Biochemist: The target is an ArsR-type helix-turn-helix domain protein from Variovorax sp. PAMC 28711, and the binder is an antibody Fv.

Target sequence: MASGTLTAVRLLKAIAQETRLRIIELLQQEDSLGLPAGVIAASLDIPPNLISFHLKELAAAGILQKKTSGRNIIYSIDSEIMESFFVEMMKYRVLPRS

Starting Fv: VH: EVQLQQSGPELVKPGASVKVSCKASGYSFTILLIYWVKQNHGESLEWIAYISGLTGSSFYNQKFQGKATVTLDKSSSTAFMHLNSLTSEDSAVYYCARYGRGLLFWGQGTLVTVSA VL: QAVVTQESALTTSPGETVTLTCRSSTGADLTDYLVNWVQEKPDHLFSGLIGVGNSRAPGVPARFSGSLTGDKAVLTITGAQTEDEAIYFCALLYNARYVFGGGTKLTVL

Structure prediction before any mutation:
Amino acid sequence: MASGTLTAVRLLKAIAQETRLRIIELLQQEDSLGLPAGVIAASLDIPPNLISFHLKELAAAGILQKKTSGRNIIYSIDSEIMESFFVEMMKYRVLPRS
Amino acid sequence: EVQLQQSGPELVKPGASVKVSCKASGYSFTILLIYWVKQNHGESLEWIAYISGLTGSSFYNQKFQGKATVTLDKSSSTAFMHLNSLTSEDSAVYYCARYGRGLLFWGQGTLVTVSA
Amino acid sequence: QAVVTQESALTTSPGETVTLTCRSSTGADLTDYLVNWVQEKPDHLFSGLIGVGNSRAPGVPARFSGSLTGDKAVLTITGAQTEDEAIYFCALLYNARYVFGGGTKLTVL
């Protein structure tokens, strides 16, 4: 098992980019079925080659799962990885005093 | 799920313009792409354009460049398609459709009749 | 780009298995596209049937299934029913753009 801190740093590095965060936000709306890369590019108004780079970065970090259908790649959020990430981040939460 | 409600039928004269609306309703969620599709008399379908619900950016089938203009009003969750310089060849049923869950979800269609 | 053809009309009977075909006419490999199936019922009522990965849309009966090879996509209705009488379109998605087949009118007698 990788350290929770090391895993969190890897995931934070992958997320710490505006386009990649926008991709995650978009994919949260389309949960289990995911979206093809072309639809992601069109939805965010970003050139396909640039989207492809960011999708590969997120997939390499384990945040996204890939499914292939011919030349089409369908990306979805790995919900278990993202849930584990949020649980780990809760260690750093400071609750407001009421 | 998202439901798409289109504006009612239009009967217009040649040379006029028409604006078709497509209101999204349902549970709160982000609308991705709204497609506009023409159904010709022979039941054939042609995509016209899409518009992003996130950015408002649009893209057109070259065949409809200059004929159609698509826009989005985020505050009312309503997409619009404007058709100009209408001729009898523009008489058709026009649909909006939303991409989601690997599918298109269709509005009920808007009949546009250009009377000769 | 892909150009596809569909049977213009097919007739079947209740209980029969019928297959509808969406075939590449240009030799394009249809596995390079995301192929969807759309049903049009009377009064221009469109609904999606089969989507990504040949999955059925919510509420679509189990009698509808899809398959895809390099030269054709097939919609199968196992045990057709009278309410399945409709026009069926294949829709090919590539780079957020759609190409539609001409549609197959299915009559169930």

Where is the site?

Structural biologist: It spans target helices and loops from Leu26 to Asp45, plus the strands and turn from Lys67 to Ile74. Numbering is sequential along each chain; binder residues carry VH or VL, and the rest are the target's. All structures and outcomes here are computed, with no experiment behind them.

Biochemist: Each trial edits the reference, the best design so far. Does VH T30S+Y99F improve the starting binder?

Structural biologist: It appears not; predicted binding worsens. In CDR-H1, VH Ser30 only grazes Gln29, where threonine packs. In CDR-H3, VH Phe99 keeps Leu35 and Val39 but loses Pro36. Either edit could be responsible.

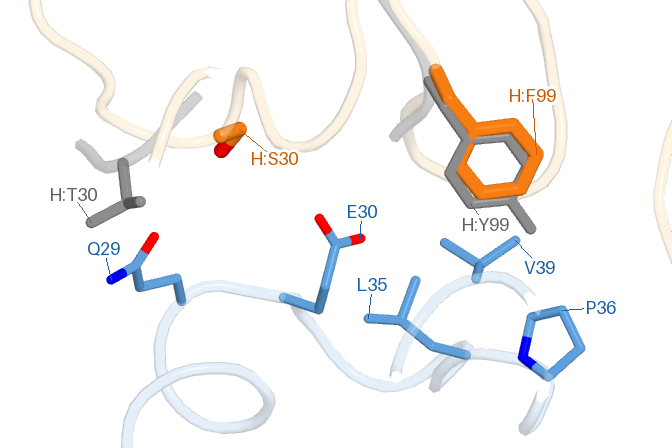
VH T30S+Y99F near Gln29, Leu35 and Val39, with old side chains gray, new ones orange and target residues blue. Dashes in these pictures mark polar contacts in a single prediction; the text follows the consensus of the predictions, so the two can differ.

Biochemist: What consequence does VL G53D have?

Structural biologist: Predicted binding becomes stronger, so this is the new reference. The CDR-L2 glycine has no steady contact, whereas aspartate forms a salt bridge with Lys67. Neighboring VL Val52 trades packing on Ile74 for a backbone hydrogen bond to Ser69. The charge pairing probably drives the gain.

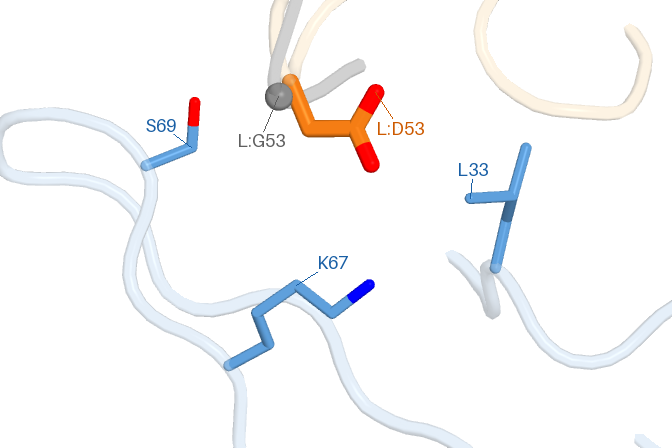
VL G53D with Lys67 and Ser69.

Biochemist: Does VH R101S leave binding better or worse?

Structural biologist: Neither; it looks about equal in the prediction, and the reference stays. The CDR-H3 arginine packs on Asp31, while serine makes a backbone hydrogen bond to Glu30. A positive charge seems dispensable here, despite the acidic neighbors.

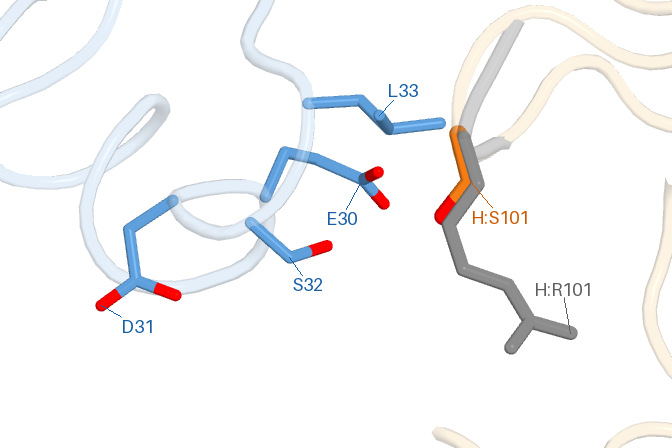
VH R101S with Glu30 and Asp31.

Biochemist: Would VH T30P+S52I bind less well than the reference?

Structural biologist: Yes, far less well by prediction, and it cannot be placed reliably. VH Thr30 only brushes Gln29 in the reference, but VH Ser52 in CDR-H2 hydrogen-bonds to the Ser43 backbone. Isoleucine lacks that hydroxyl, although proline could also distort CDR-H1.

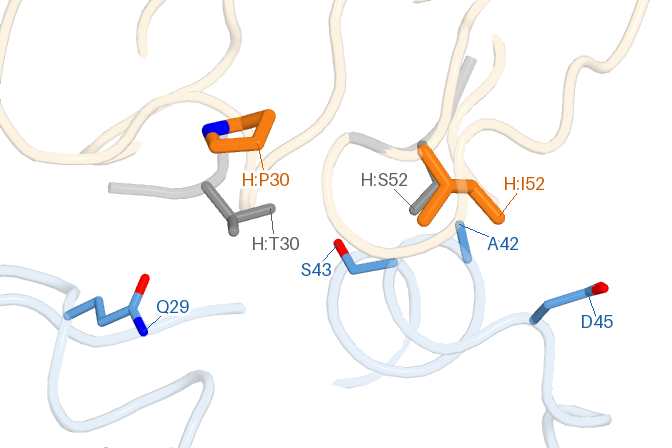
VH T30P+S52I with Gln29 and Ser43.

Biochemist: Would switching to VH L32Q+Y50V improve our hit?

Structural biologist: No, it is a predicted setback. VH Leu32 in CDR-H1 packs on Leu26, Glu30 and Leu35, while glutamine just skims Glu30. In CDR-H2, VH Val50 loses the tyrosine's contact with Ala42. Both edits remove packing, so either may matter.

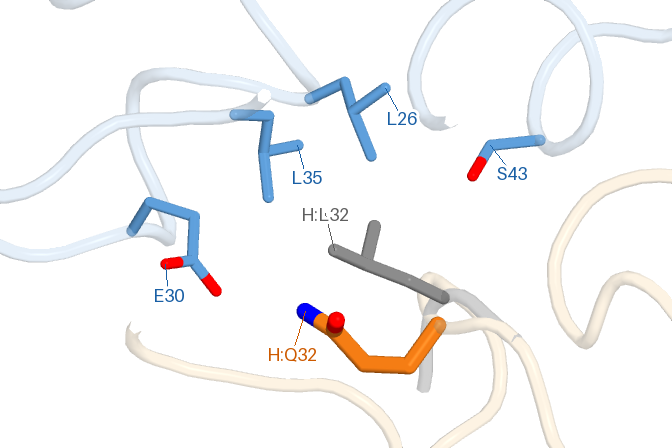
VH L32Q with Leu26, Glu30 and Leu35.

Biochemist: Does VH T30S with VL L34P bring stronger binding?

Structural biologist: No, modelled binding weakens sharply. VH Ser30 loses a marginal touch on Gln29, and the Ser69 hydrogen bond goes. Yet VL Pro34 in CDR-L1 packs on Pro36 and Asn72 as leucine does, so the contacts hardly explain so large a drop.

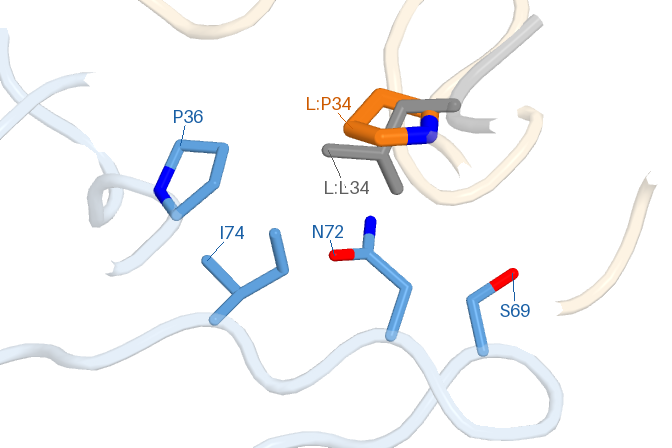
VL L34P with Pro36 and Asn72.

Biochemist: Is the binder improved by VH S52Q+Y99D?

Structural biologist: It appears not; predicted binding is much worse, with no trustworthy arrangement. Glutamine may be too long for the serine's bond to Ser43, and aspartate puts charge where tyrosine covers nonpolar Leu35 and Val39.

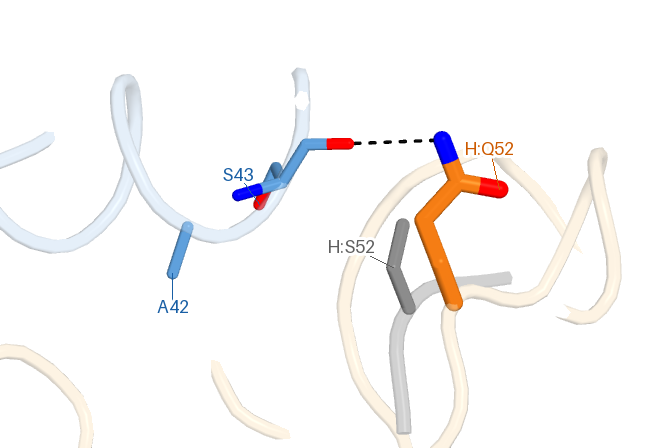
VH S52Q with Ala42 and Ser43.

Biochemist: What does VL A96L do to binding?

Structural biologist: Essentially nothing in the prediction, so it is not kept. In CDR-L3, leucine packs on Gly38 and Val39, where alanine only grazes Gly38 and Ala42. However, VL Asp29 loses a salt bridge and VL Thr31 a backbone bond, both with Arg71, which may cancel the gain.

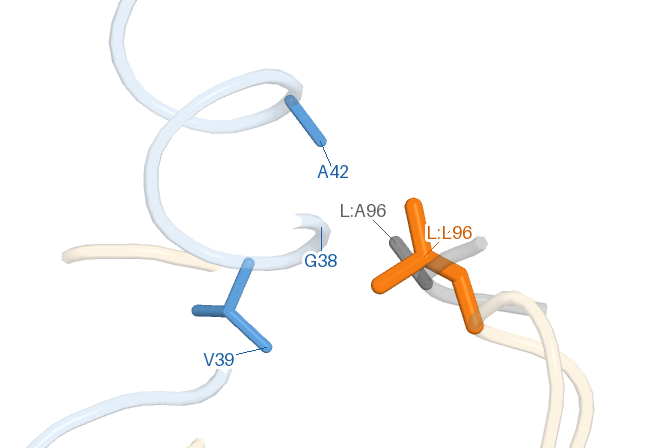
VL A96L with Gly38, Val39 and Ala42.

Biochemist: Is VH L33F with VL D32P better or worse?

Structural biologist: Far worse as modelled, and the placement is uncertain. VH Leu33 in CDR-H1 lies against Ala42 and Ser43, where a ring may not fit. Proline also removes the CDR-L1 aspartate's salt bridge with Arg71.

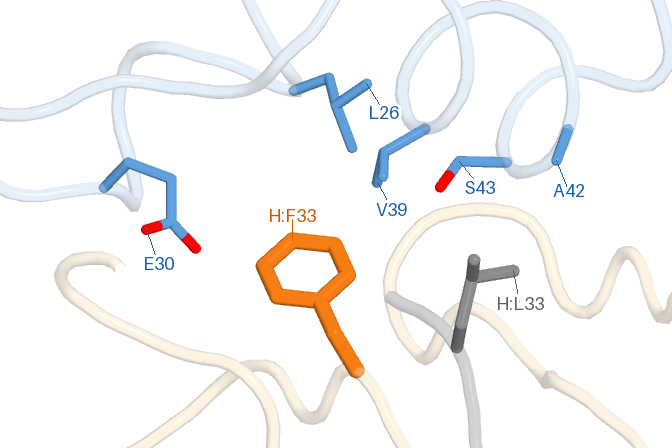
VH L33F with Val39, Ala42 and Ser43.

Biochemist: Would VH L32R bind less well?

Structural biologist: Yes, that is the prediction. Arginine packs on Gln29 and abandons Leu26, Glu30 and Leu35, making no salt bridge with the nearby acids. This single edit suggests that the two target leucines prefer a nonpolar partner.

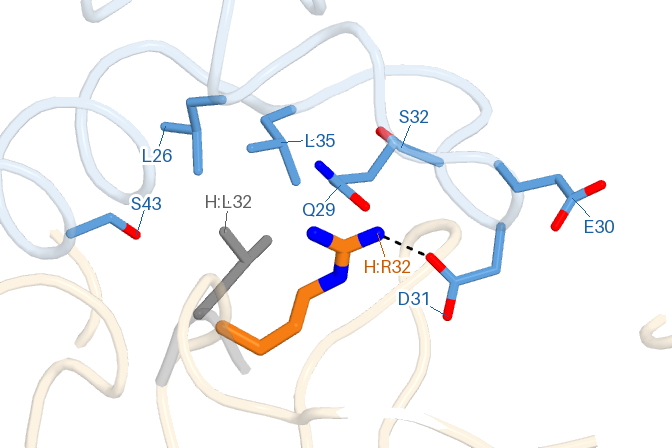
VH L32R with Leu26, Gln29, Glu30 and Leu35.

Biochemist: Would VH T55L with VL L34G be an improvement?

Structural biologist: No, a large predicted setback, with no dependable binding mode. VH Thr55 in CDR-H2 packs on Leu44, and leucine may crowd it. Glycine removes the side chain that rests on Pro36 and Asn72. The effects cannot be separated.

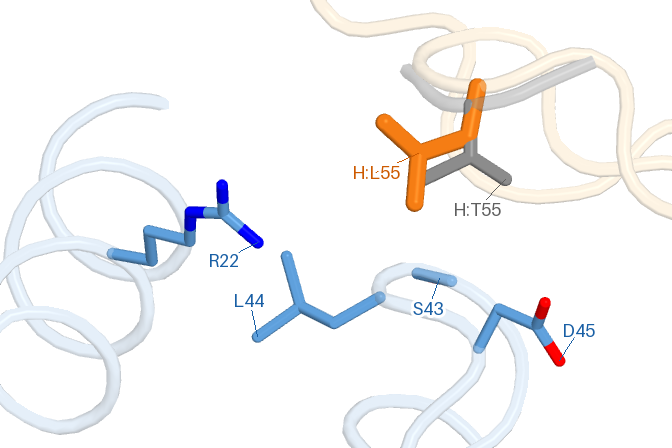
VH T55L with Ser43, Leu44 and Asp45.

Biochemist: Does VH L32Q with VL Y33H strengthen binding?

Structural biologist: No, computed binding weakens. VH Gln32 keeps Leu26 and hydrogen-bonds to Glu30, but loses Leu35. VL His33 in CDR-L1 gains a backbone hydrogen bond to Asn72, which tyrosine only brushes, while the Ser69 bond disappears. The new polar contacts apparently do not repay the losses.

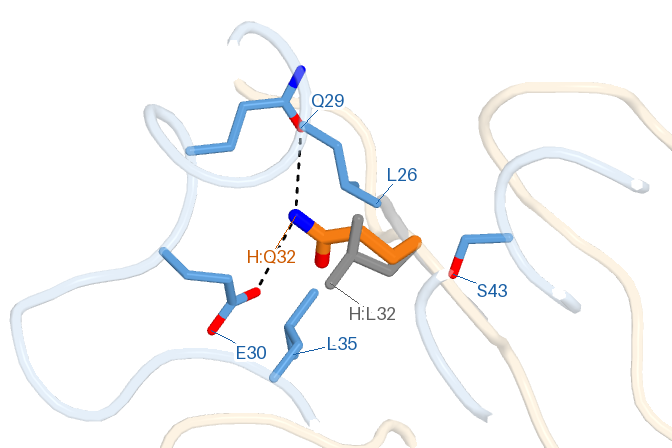
VH L32Q with Leu26, Glu30 and Leu35.

Biochemist: Is the binder improved by VH L33F with VL T31V?

Structural biologist: It appears not; predicted binding falls steeply, and no convincing complex emerges. VL Thr31 bonds to Arg71 backbone to backbone, which valine could in principle preserve. Suspicion again falls on phenylalanine crowding Ala42 and Ser43, though it is not tested alone.

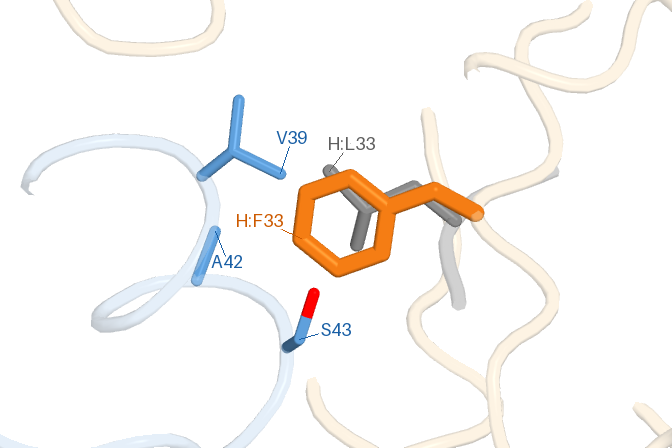
VH L33F laid onto the earlier design's pose, with Val39, Ala42 and Ser43.

Biochemist: What consequence does VL Y33L have?

Structural biologist: Predicted binding becomes weaker. Both side chains scarcely reach Asn72, but elsewhere VL Asp29 loses its Arg71 salt bridge, VL Val52 its Ser69 bond and VH Tyr99 its Leu35 packing. The tyrosine may support the surrounding loops.

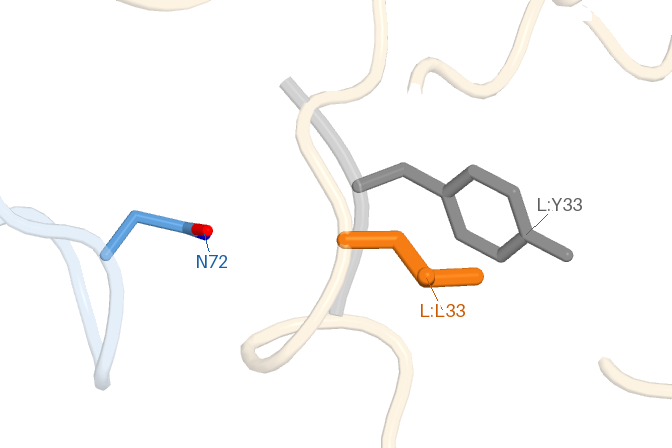
VL Y33L with Asn72.

Biochemist: Does VH L32P+R101S leave binding better or worse?

Structural biologist: Better by prediction, and it becomes the reference. VH Pro32 keeps the nonpolar packing on Leu26 and Leu35, gives up Glu30 and adds a backbone hydrogen bond to Ser43. VH Ser101 hydrogen-bonds to Asp31 instead of packing on it, and VH Thr55 gains a bond to the Ser43 backbone. Since VH R101S alone is neutral, proline probably makes the difference, perhaps by shaping the loop.

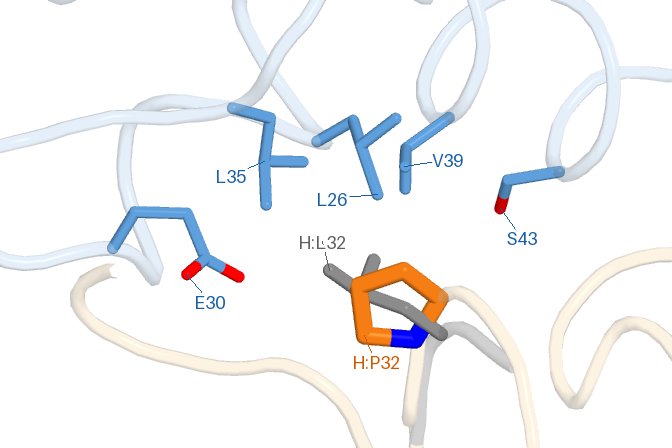
VH L32P with Leu26, Leu35 and Ser43.

Biochemist: Would VH Y50W bind less well than that?

Structural biologist: No, about as well in the model, and the reference stays. Both rings pack on Ala42, though VH Ser57 loses its hydrogen bond to Asp45. The larger ring seems tolerated without adding anything.

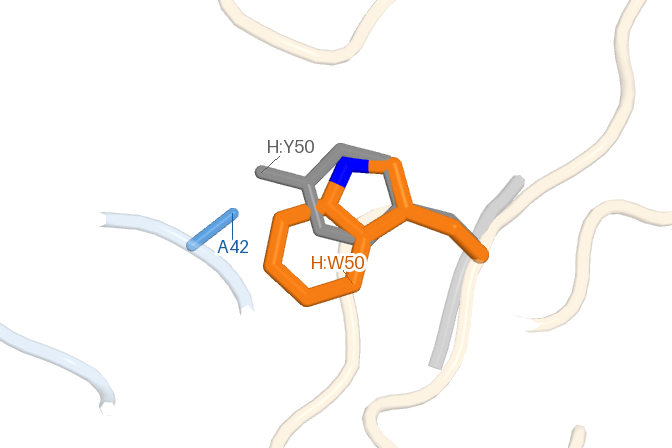
VH Y50W with Ala42.

Biochemist: Would switching to VL D53K+A96Y improve our hit?

Structural biologist: No, it is a major predicted setback, without a reliable placement. Lysine replaces the salt bridge to Lys67 with likely repulsion. Tyrosine may also be too bulky where alanine lightly touches Gly38, Val39 and Ala42, although leucine is tolerated there.

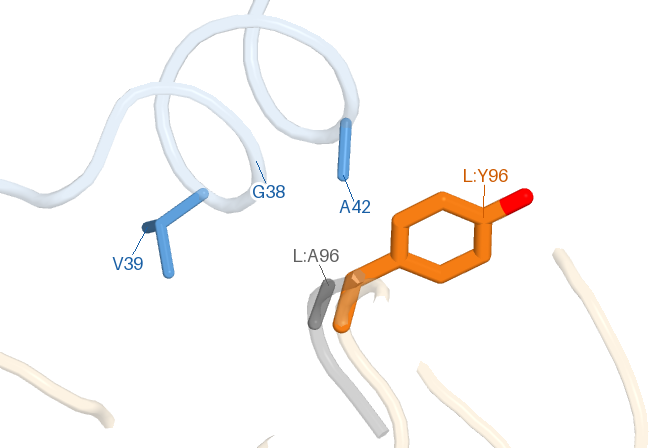
VL A96Y with Gly38, Val39 and Ala42.

Biochemist: Which design is best overall?

Structural biologist: The one carrying VL G53D and VH L32P+R101S. It is predicted to bind far better than the start, with moderate confidence in the interface.

Final Fv: VH: EVQLQQSGPELVKPGASVKVSCKASGYSFTIPLIYWVKQNHGESLEWIAYISGLTGSSFYNQKFQGKATVTLDKSSSTAFMHLNSLTSEDSAVYYCARYGSGLLFWGQGTLVTVSA VL: QAVVTQESALTTSPGETVTLTCRSSTGADLTDYLVNWVQEKPDHLFSGLIGVDNSRAPGVPARFSGSLTGDKAVLTITGAQTEDEAIYFCALLYNARYVFGGGTKLTVL

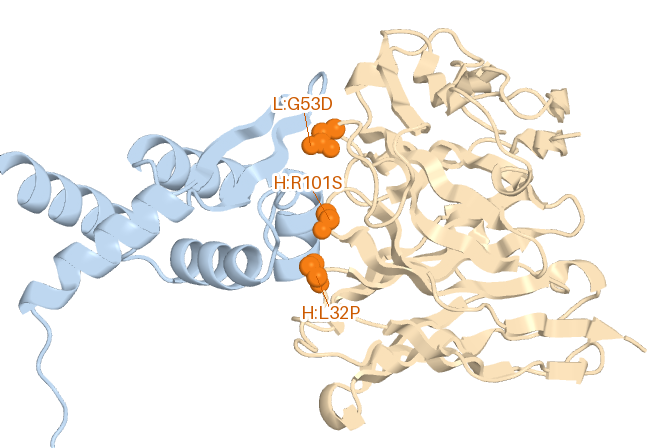
The whole final complex, with the target pale blue, the binder pale orange and side chains that differ from the start as orange spheres.

Biochemist: So what does this target want from a binder?

Structural biologist: The predictions favor acidic side chains facing its basic patch, with VL Asp53 against Lys67 and VL Asp32 against Arg71. They favor nonpolar packing from VH Pro32 on Leu26 and Leu35, VH Leu33 along Val39 to Ser43, VH Tyr99 on Leu35 and Pro36, and VL Leu34 on Pro36 and Ile74. An aromatic ring suits VH 50 over Ala42, and VL Tyr33 is worth keeping. Small hydroxyl side chains at VH 52, 55 and 57 supply hydrogen bonds to the Ser43 backbone and Asp45.

The clearest things to avoid are a long polar or charged residue at VH 32 and leucine at VL 33. On the weaker evidence of paired edits, the predictions also disfavor added bulk at VH 33 or 52, proline or glycine at VL 34, and a positive charge facing Lys67.